A nanobody against the bacterial protein DndE

The starting design is a 118-residue nanobody that has no reliably predicted way of sitting on its target, the bacterial DNA sulfur modification protein DndE. All structures and binding changes here are computed rather than measured, reflecting how a prediction rates each variant's interface.

Target sequence: MQLNKIKLTTDSSERLKQLKAKTGLTPNILCRIGFCLSLKDNIVPDPEKYPEEDREFNRYTLLGEWDSLYVALLRQRLAADGVTDHPEEAYFRAHLNRGVYTLSRLVRSVADLANLTIY

Starting design: QVQLVESGGGLVQPGGSLRLSCVASGFTFSLYIDNWFRQAPGKEREFVAGVFFDGSKTYYADSVKGRFTVSRDDAKNTVYLQMNSLKPEDTGVYYCKRIELALLRSLWGQGTQVTVSS

The predicted pose of the binder on its target:
Amino acid sequence: MQLNKIKLTTDSSERLKQLKAKTGLTPNILCRIGFCLSLKDNIVPDPEKYPEEDREFNRYTLLGEWDSLYVALLRQRLAADGVTDHPEEAYFRAHLNRGVYTLSRLVRSVADLANLTIY
Amino acid sequence: QVQLVESGGGLVQPGGSLRLSCVASGFTFSLYIDNWFRQAPGKEREFVAGVFFDGSKTYYADSVKGRFTVSRDDAKNTVYLQMNSLKPEDTGVYYCKRIELALLRSLWGQGTQVTVSS
């Protein structure tokens, strides 16, 4: 994956601000959680719904020491979906943006993090 | 094999203290949240306290703030719940729950009984 910088939608940037206020977690941690939530969603996200608009993240700040794991998880999902119509970088952003949306809907307070039950 | 084992429960008088332990084994990823839940008879499990894998963030239910403290000992792979100023309302089975954030999966321990009564 050749992406070094990631721009999210304006909507995702606002949701991350709200999530940080509610949980005290940094945006990079919140994005990691959201990405995993999106990978569990059986619906394939549409990259065209998630334009590059606002908040920019450095990839290595975003993924940290788990960069190789997140790339592997993305590629496994793309293979399972059988999609070839967009670059993997576009699907990476799609999953991030959709994941932030999903997380913002599930988490109203830090206590809800303890109930992020899986699948 | 991944496993969480709670201990330290017991019978205590109101105003007393207990320290619960949760020993984790078999986990290979370091990005996780450890949580304590409790369940009174006939009620749903409720959140009590949580701590991030690196200790950077702790959080508490309103009903236990100021009385309970969650902490970690990484050398022992153990999460603690220090419970002070215990009330009869704190009675229940206390469960440890780990959420592995990279996989978004969770595991429960078996629980330890805490009884606060005169």

Residues are numbered sequentially along each chain, not by an antibody convention. Every mutation is in the binder, whose recognition loops are CDR1, CDR2 and CDR3. Each round modifies the incumbent, the best design so far, and is compared with it.

Round 1. A first look at serine 30 to asparagine with lysine 57 to arginine suggests about the same predicted binding. Both swaps, in CDR1 and CDR2 respectively, are chemically conservative. Neither version settles into a dependable pose, so there are no contacts to compare, and the starting design stays.

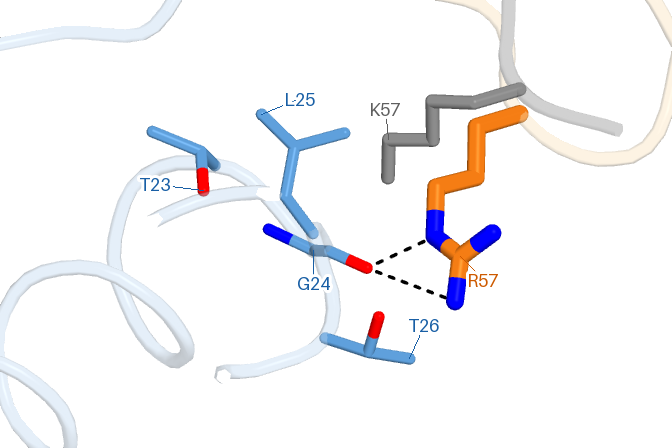
Lysine 57 to arginine, with the old side chain gray, the new one orange, and target Thr23, Gly24, Leu25 and Thr26 blue. Here and below, any dashes link polar atoms that lie close in one sampled model; the text counts only contacts that most of the models share.

Round 2. With leucine 31 to phenylalanine and serine 106 to alanine, the variant is predicted to bind more strongly than the incumbent. A defined pose emerges: Phe31 in CDR1 rests against target Arg32 and Tyr70, and Ala106 in CDR3 against target Thr117. An aromatic ring plausibly suits the flat faces of arginine and tyrosine, though neither mutation can be credited alone. Both are carried forward.

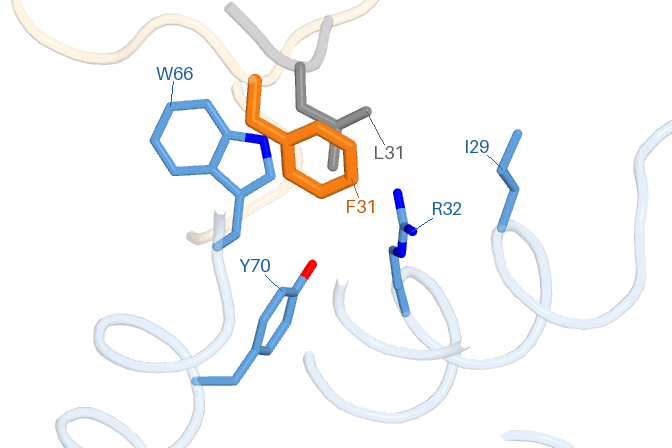
Leucine 31 to phenylalanine, with target Ile29, Arg32, Trp66 and Tyr70.

Round 3. It would seem that isoleucine 99 to proline leaves predicted affinity far lower. Ile99 in CDR3 packs against target Ala114, and with proline the nanobody can no longer be placed reliably. Proline restricts the backbone and lacks an amide hydrogen, so it may distort the base of the loop as well as disturb that contact. Ile99 stays.

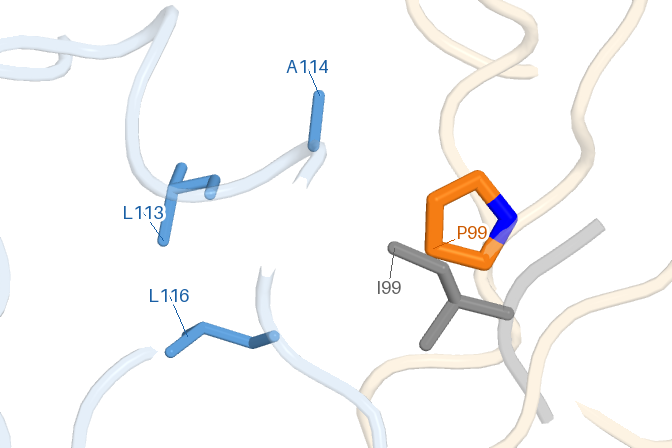
Isoleucine 99 to proline, with target Leu113, Ala114 and Leu116.

Round 4. With serine 30 to asparagine and phenylalanine 52 to leucine, modelled binding goes up. Binder position 30 only grazes target Trp66, before and after. In CDR2, Phe52 lies against target Leu25 and Ile29, whereas Leu52 keeps only Leu25, and binder Lys57 loses its hydrogen bond to the backbone of target Gly24. These losses do not explain the gain, but both mutations join the incumbent.

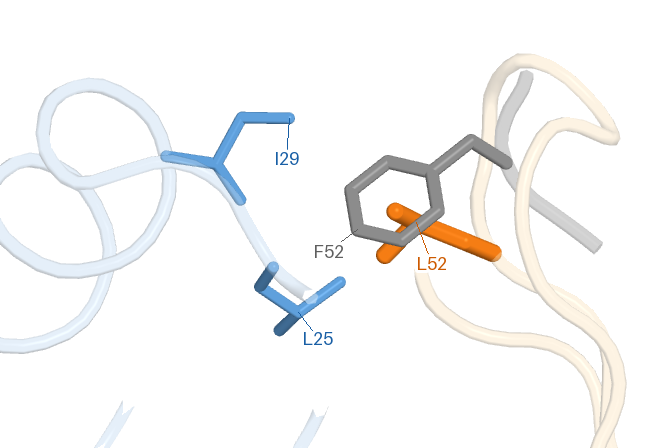
Phenylalanine 52 to leucine, with target Leu25 and Ile29.

Round 5. The variant with asparagine 35 to proline and leucine 103 to glutamine shows poorer predicted binding. Pro35 in CDR1 keeps the contact with target Ala114. Leu103 in CDR3 just brushes target Lys40, while Gln103 lightly touches target Cys36, Leu73 and Ile118 as well. Binder Lys57 even regains its hydrogen bond to target Gly24. The contacts show no obvious cost, though proline may strain the backbone. Neither mutation is kept.

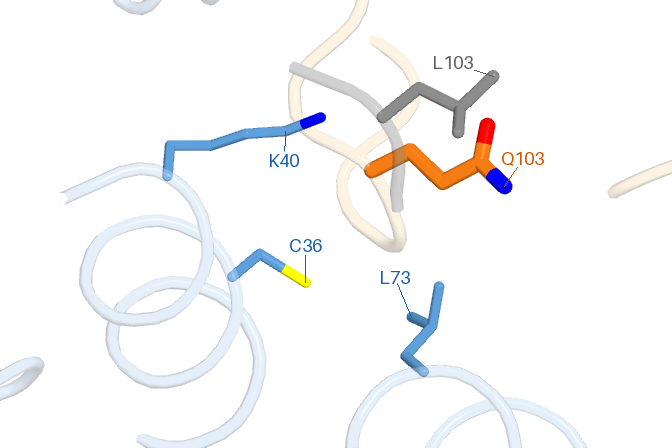
Leucine 103 to glutamine, with target Cys36, Lys40 and Leu73.

Round 6. Taken together, tyrosine 59 to glutamate, lysine 97 to glycine, leucine 103 to glutamate and leucine 104 to valine seem to hurt predicted binding badly. In the incumbent, Tyr59 in CDR2 covers target Val110 and Leu113. From CDR3, Lys97 hydrogen-bonds to the backbone of target Ala114, and Leu104 lies on target Cys36 and Leu37. The variant has no dependable pose, perhaps because it trims these side chains and brings charge to a nonpolar surface. It is dropped.

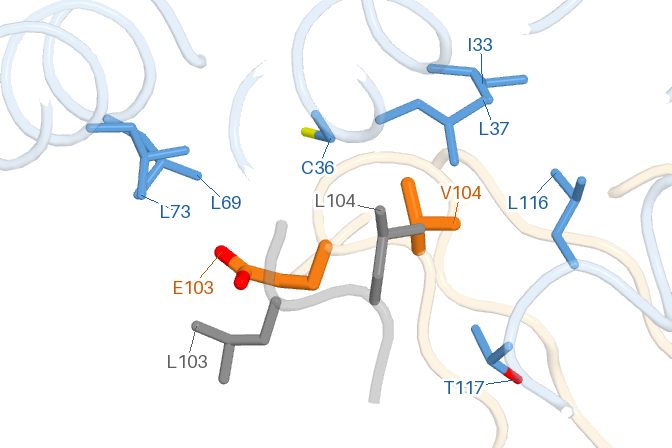
Leucine 104 to valine and leucine 103 to glutamate, with target residues including Cys36, Leu37, Leu69 and Leu73.

Round 7. The lysine 57 to asparagine variant is predicted to bind less strongly than the incumbent. Lys57 packs against target Gly24, while the shorter, neutral Asn57 meets target Leu25. In this setting the longer side chain may fit that target loop better, and lysine stays.

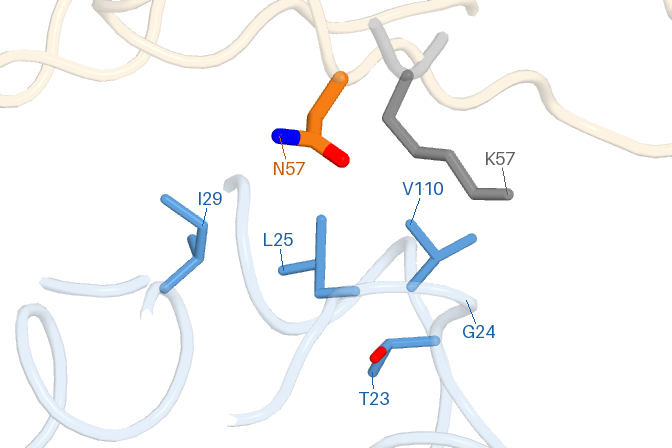
Lysine 57 to asparagine, with target Thr23, Gly24, Leu25, Ile29 and Val110.

Round 8. Combining phenylalanine 31 to glycine, leucine 52 to phenylalanine, isoleucine 99 to valine and leucine 103 to phenylalanine appears to leave computed affinity far lower. The incumbent's Phe31 rests on target Arg32 and Trp66, and its Ile99 on target Ala114 and Thr117. The variant's placement is uncertain. Removing the Phe31 ring is a plausible cause, but its effect cannot be separated from the others. The incumbent stands.

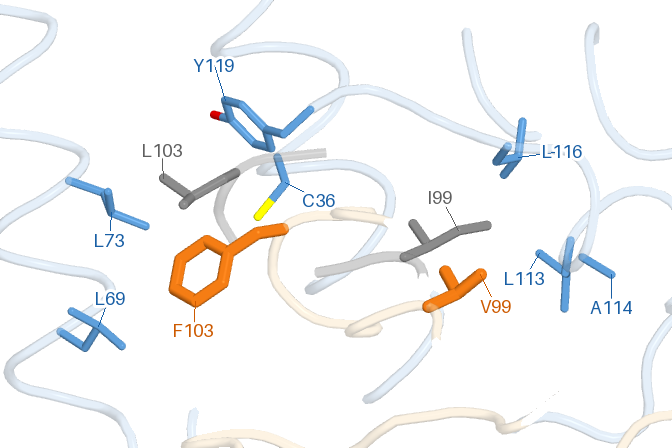
Leucine 103 to phenylalanine and isoleucine 99 to valine, with target residues including Cys36, Leu69, Leu73 and Ala114.

Round 9. With tyrosine 59 to tryptophan, leucine 103 to glutamine, leucine 104 to aspartate and alanine 106 to leucine, predicted binding goes down sharply. No trustworthy pose remains. Asp104 would put a charge where leucine covers target Cys36 and Leu37, and burying an unpaired charge is generally costly. The larger side chains at binder positions 59 and 106 might also crowd the interface. None is kept.

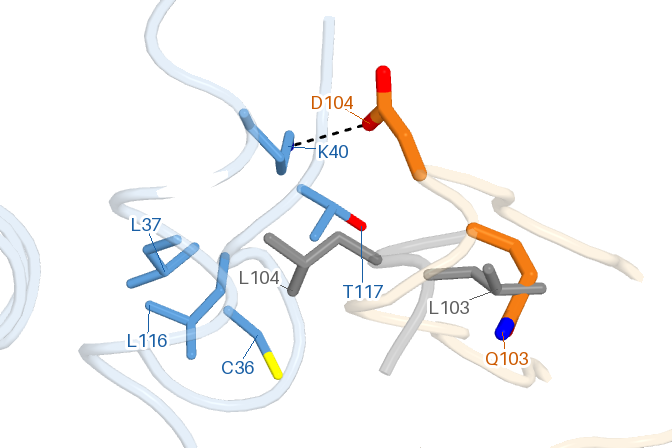
Leucine 104 to aspartate and leucine 103 to glutamine, with target Cys36, Leu37, Lys40, Leu116 and Thr117.

Round 10. The variant with leucine 52 to alanine and tyrosine 59 to histidine shows poorer modelled binding. The incumbent's Leu52 meets target Leu25, and its Tyr59 meets target Val110 and Leu113. With the replacements, the pose becomes uncertain. Both offer less nonpolar surface, which probably suits these aliphatic partners less well, and the pair is discarded.

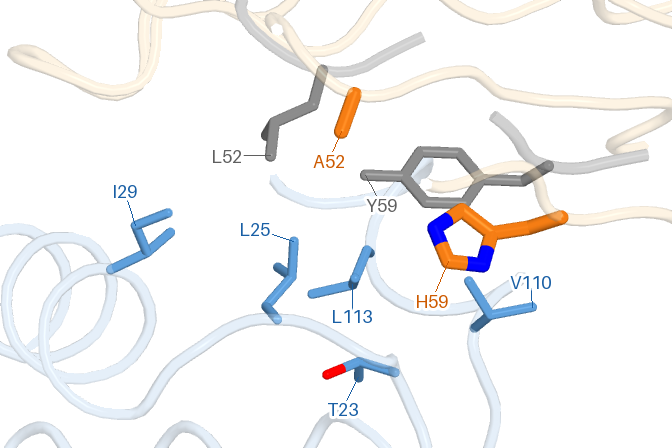
Tyrosine 59 to histidine and leucine 52 to alanine, with target Thr23, Leu25, Ile29, Val110 and Leu113.

Round 11. On a quick pass, leucine 103 to tryptophan seems about neutral for predicted binding. Where leucine skims target Lys40, Trp103 makes a backbone hydrogen bond to it, while binder Phe29 loses contact with target Leu69. Gain and loss may cancel, and a backbone bond makes no direct use of the large ring. Leu103 stays.

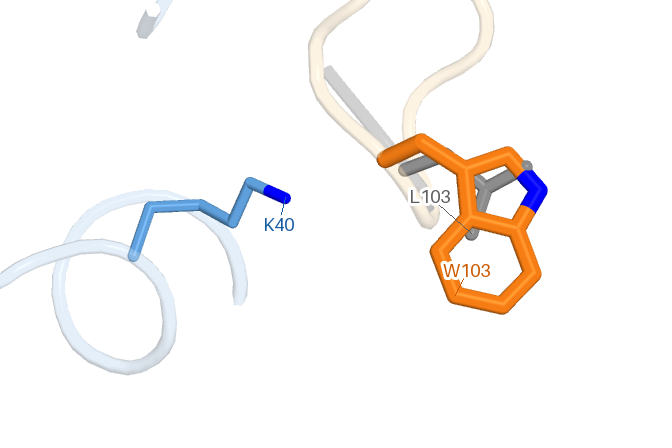
Leucine 103 to tryptophan, with target Lys40.

Round 12. The tyrosine 32 to aspartate variant is expected to bind more strongly than the incumbent. Neither side chain at this CDR1 position keeps a consistent contact with the target, so the effect is probably indirect. Neighbouring binder Phe31 leaves target Arg32 and gains target Cys36 and Leu69, binder Phe53 picks up target Arg32, and binder Lys57 leaves target Gly24. A more hydrophobic seat for Phe31 may account for the improvement. Asp32 is carried forward.

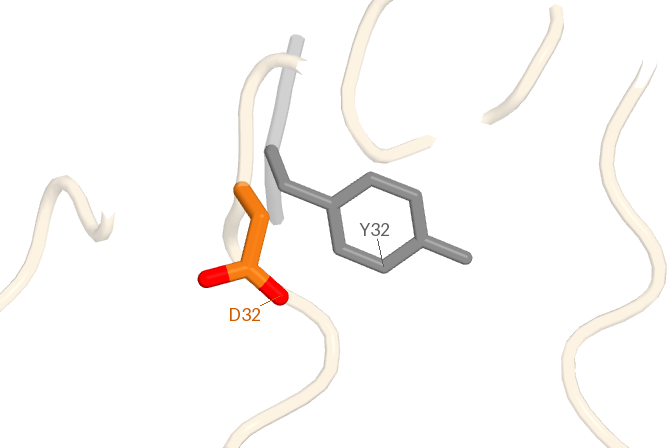
Tyrosine 32 to aspartate, with no target residue near enough to be drawn.

Round 13. It would seem that lysine 57 to asparagine, made on this incumbent, leaves predicted affinity higher. Both side chains lie against target Leu25, and the differences appear elsewhere. Binder Asn30 gains a backbone hydrogen bond to target Trp66, binder Phe53 reaches target Ile33, and binder Leu52 takes over target Leu113 from binder Tyr59. The same mutation loses in round 7, and only Asp32 distinguishes the two backgrounds, so its value apparently depends on how the surrounding loops sit. Asn57 is kept.

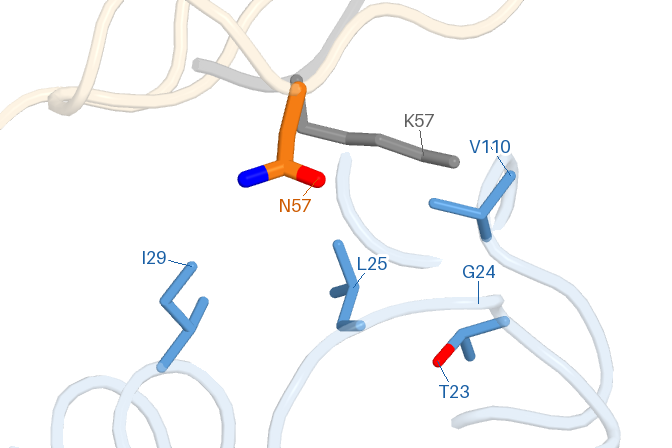
Lysine 57 to asparagine, with target Thr23, Gly24, Leu25, Ile29 and Val110.

Round 14. With phenylalanine 31 to glutamine, computed binding falls steeply. Phe31 nestles among target Cys36, Trp66, Leu69 and Tyr70. Gln31 still touches target Trp66 and Leu69 and hydrogen-bonds to Tyr70, but gives up Cys36. Target Trp66 also loses its contact with binder Phe53, and its hydrogen bond with the binder's Asn30 backbone gives way to simple packing. The new polar bond seems a poor substitute for a ring in this largely hydrophobic site. Phe31 stays.

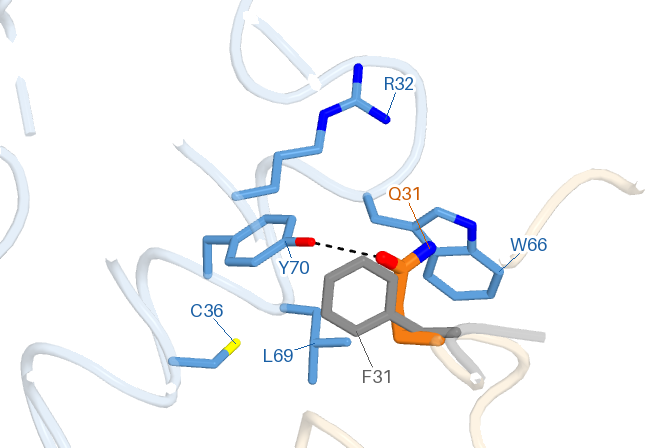
Phenylalanine 31 to glutamine, with target Arg32, Cys36, Trp66, Leu69 and Tyr70.

Round 15. The variant with asparagine 30 to tyrosine, leucine 52 to valine, tyrosine 59 to phenylalanine and leucine 101 to phenylalanine shows far poorer predicted binding. Tyr30 rests on target Trp66 without the backbone hydrogen bond, Val52 loses target Leu113, and Phe59 trades target Ala111 for Leu113. Phe101 in CDR3 spreads beyond target Ile33 to Cys36 and Leu116. Meanwhile binder Phe29, Phe31 and Phe53 lose target Leu69, Tyr70 and Arg32, respectively. Added bulk may be displacing useful packing, and the set is dropped.

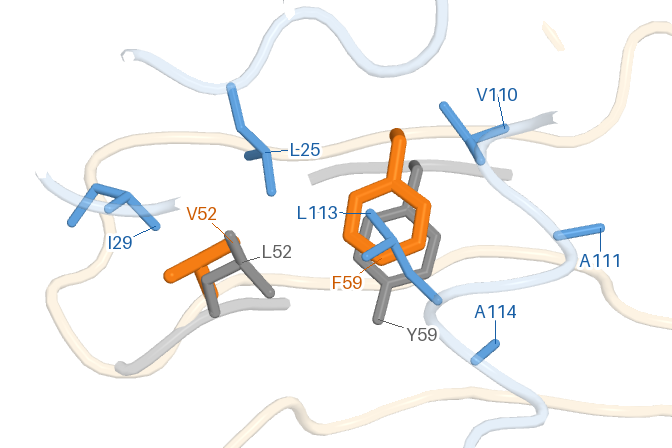
Tyrosine 59 to phenylalanine and leucine 52 to valine, with target residues including Leu25, Val110, Ala111 and Leu113.

Round 16. Taken alone, leucine 52 to glycine seems to hurt modelled binding severely. Leu52 bridges target Leu25 and Leu113, and without its side chain the nanobody finds no convincing placement. Glycine probably leaves a cavity between those leucines and may also loosen CDR2. Leu52 stays.

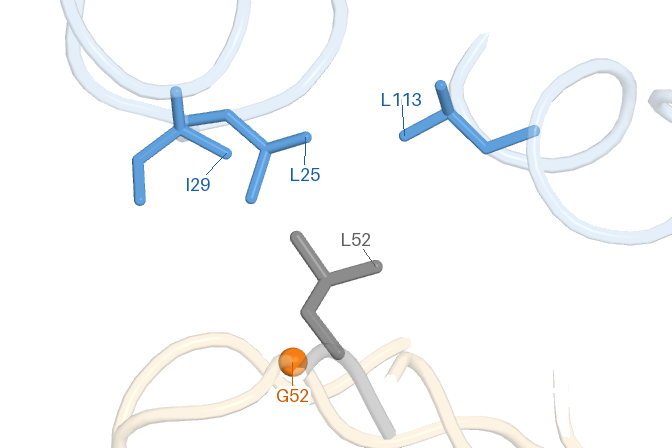
Leucine 52 to glycine, with target Leu25, Ile29 and Leu113.

Round 17. With asparagine 35 to tyrosine, phenylalanine 53 to tryptophan, lysine 97 to leucine and leucine 103 to glutamine, the variant is predicted to bind far less strongly than the incumbent. Its pose is unresolved. The incumbent's Asn35 and Lys97 both meet target Ala114. Tyrosine may be too large there, and a leucine side chain cannot replace lysine's hydrogen bond. No single mutation can be blamed, and none is kept.

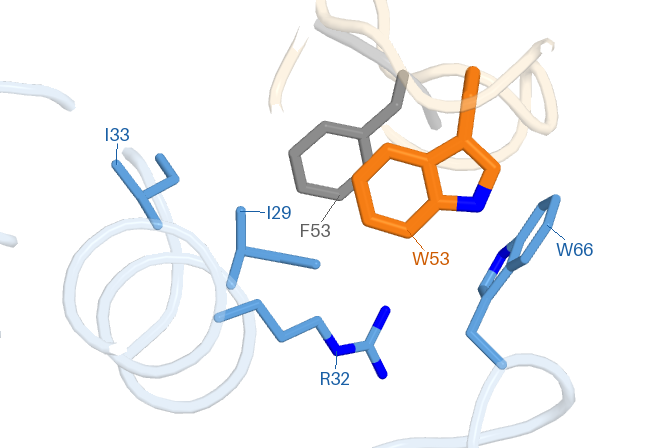
Phenylalanine 53 to tryptophan, with target Ile29, Arg32, Ile33 and Trp66.

Round 18. Together, phenylalanine 53 to tryptophan, aspartate 54 to threonine, alanine 102 to proline and alanine 106 to aspartate appear to leave predicted affinity higher. In CDR2, Trp53 keeps target Ile29, Ile33 and Trp66 but loses Arg32, and Thr54, like the aspartate, only grazes target Ile29. In CDR3, Pro102 packs against target Leu69 and Leu73, which alanine scarcely reaches, and Asp106 turns packing with target Thr117 into a hydrogen bond. Binder Ile33 gains the target's Ile33, and target Leu113 passes from binder Leu52 back to Tyr59. The gains may outweigh the loss of binder Asn30's backbone bond and of Phe31's contact with target Cys36. All four mutations are carried forward, sharing the credit.

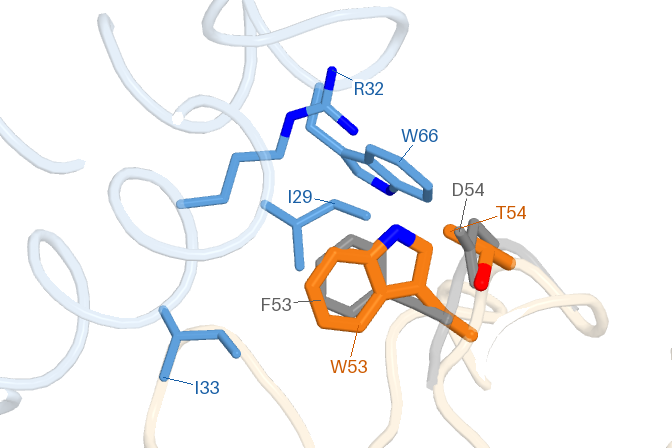
Phenylalanine 53 to tryptophan and aspartate 54 to threonine, with target Ile29, Arg32, Ile33 and Trp66.

The round 18 design is the best overall, with a confidently modelled interface and far better predicted binding than the start. Its new residues are Asn30, Phe31, Asp32, Leu52, Trp53, Thr54, Asn57, Pro102 and Asp106.

Final design: QVQLVESGGGLVQPGGSLRLSCVASGFTFNFDIDNWFRQAPGKEREFVAGVLWTGSNTYYADSVKGRFTVSRDDAKNTVYLQMNSLKPEDTGVYYCKRIELPLLRDLWGQGTQVTVSS

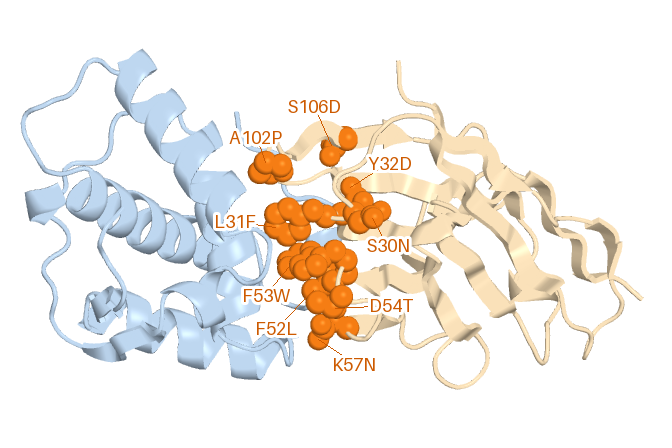
The final complex, with the target pale blue, the binder pale orange, and side chains that differ from the start as orange spheres.

Against DndE, the predictions favor a binder that covers a broad, mostly hydrophobic and largely helical surface. The clearest preferences are phenylalanine at binder position 31, against target Trp66 and Tyr70, leucine at 52, against target Leu25, and isoleucine at 99, against target Ala114. Contacts and combined mutations also suggest aromatic rings at binder positions 53 and 59, proline at 102 against target Leu69 and Leu73, and leucine at 104 against target Cys36 and Leu37. The binder's Asn35 and framework Phe37 and Phe47 complete the packing around target Ala114.

Charged side chains fit the predictions where they have a partner, as binder Lys97 has in the target's Ala114 backbone and binder Asp106 in target Thr117, or where they stay off the interface, like binder Asp32. Asparagine at binder position 57 is favored only once Asp32 is present. The predictions argue against glutamine at 31, glycine at 52 and proline at 99 and, less certainly, against charge at 59 or 104 and against giving up Lys97.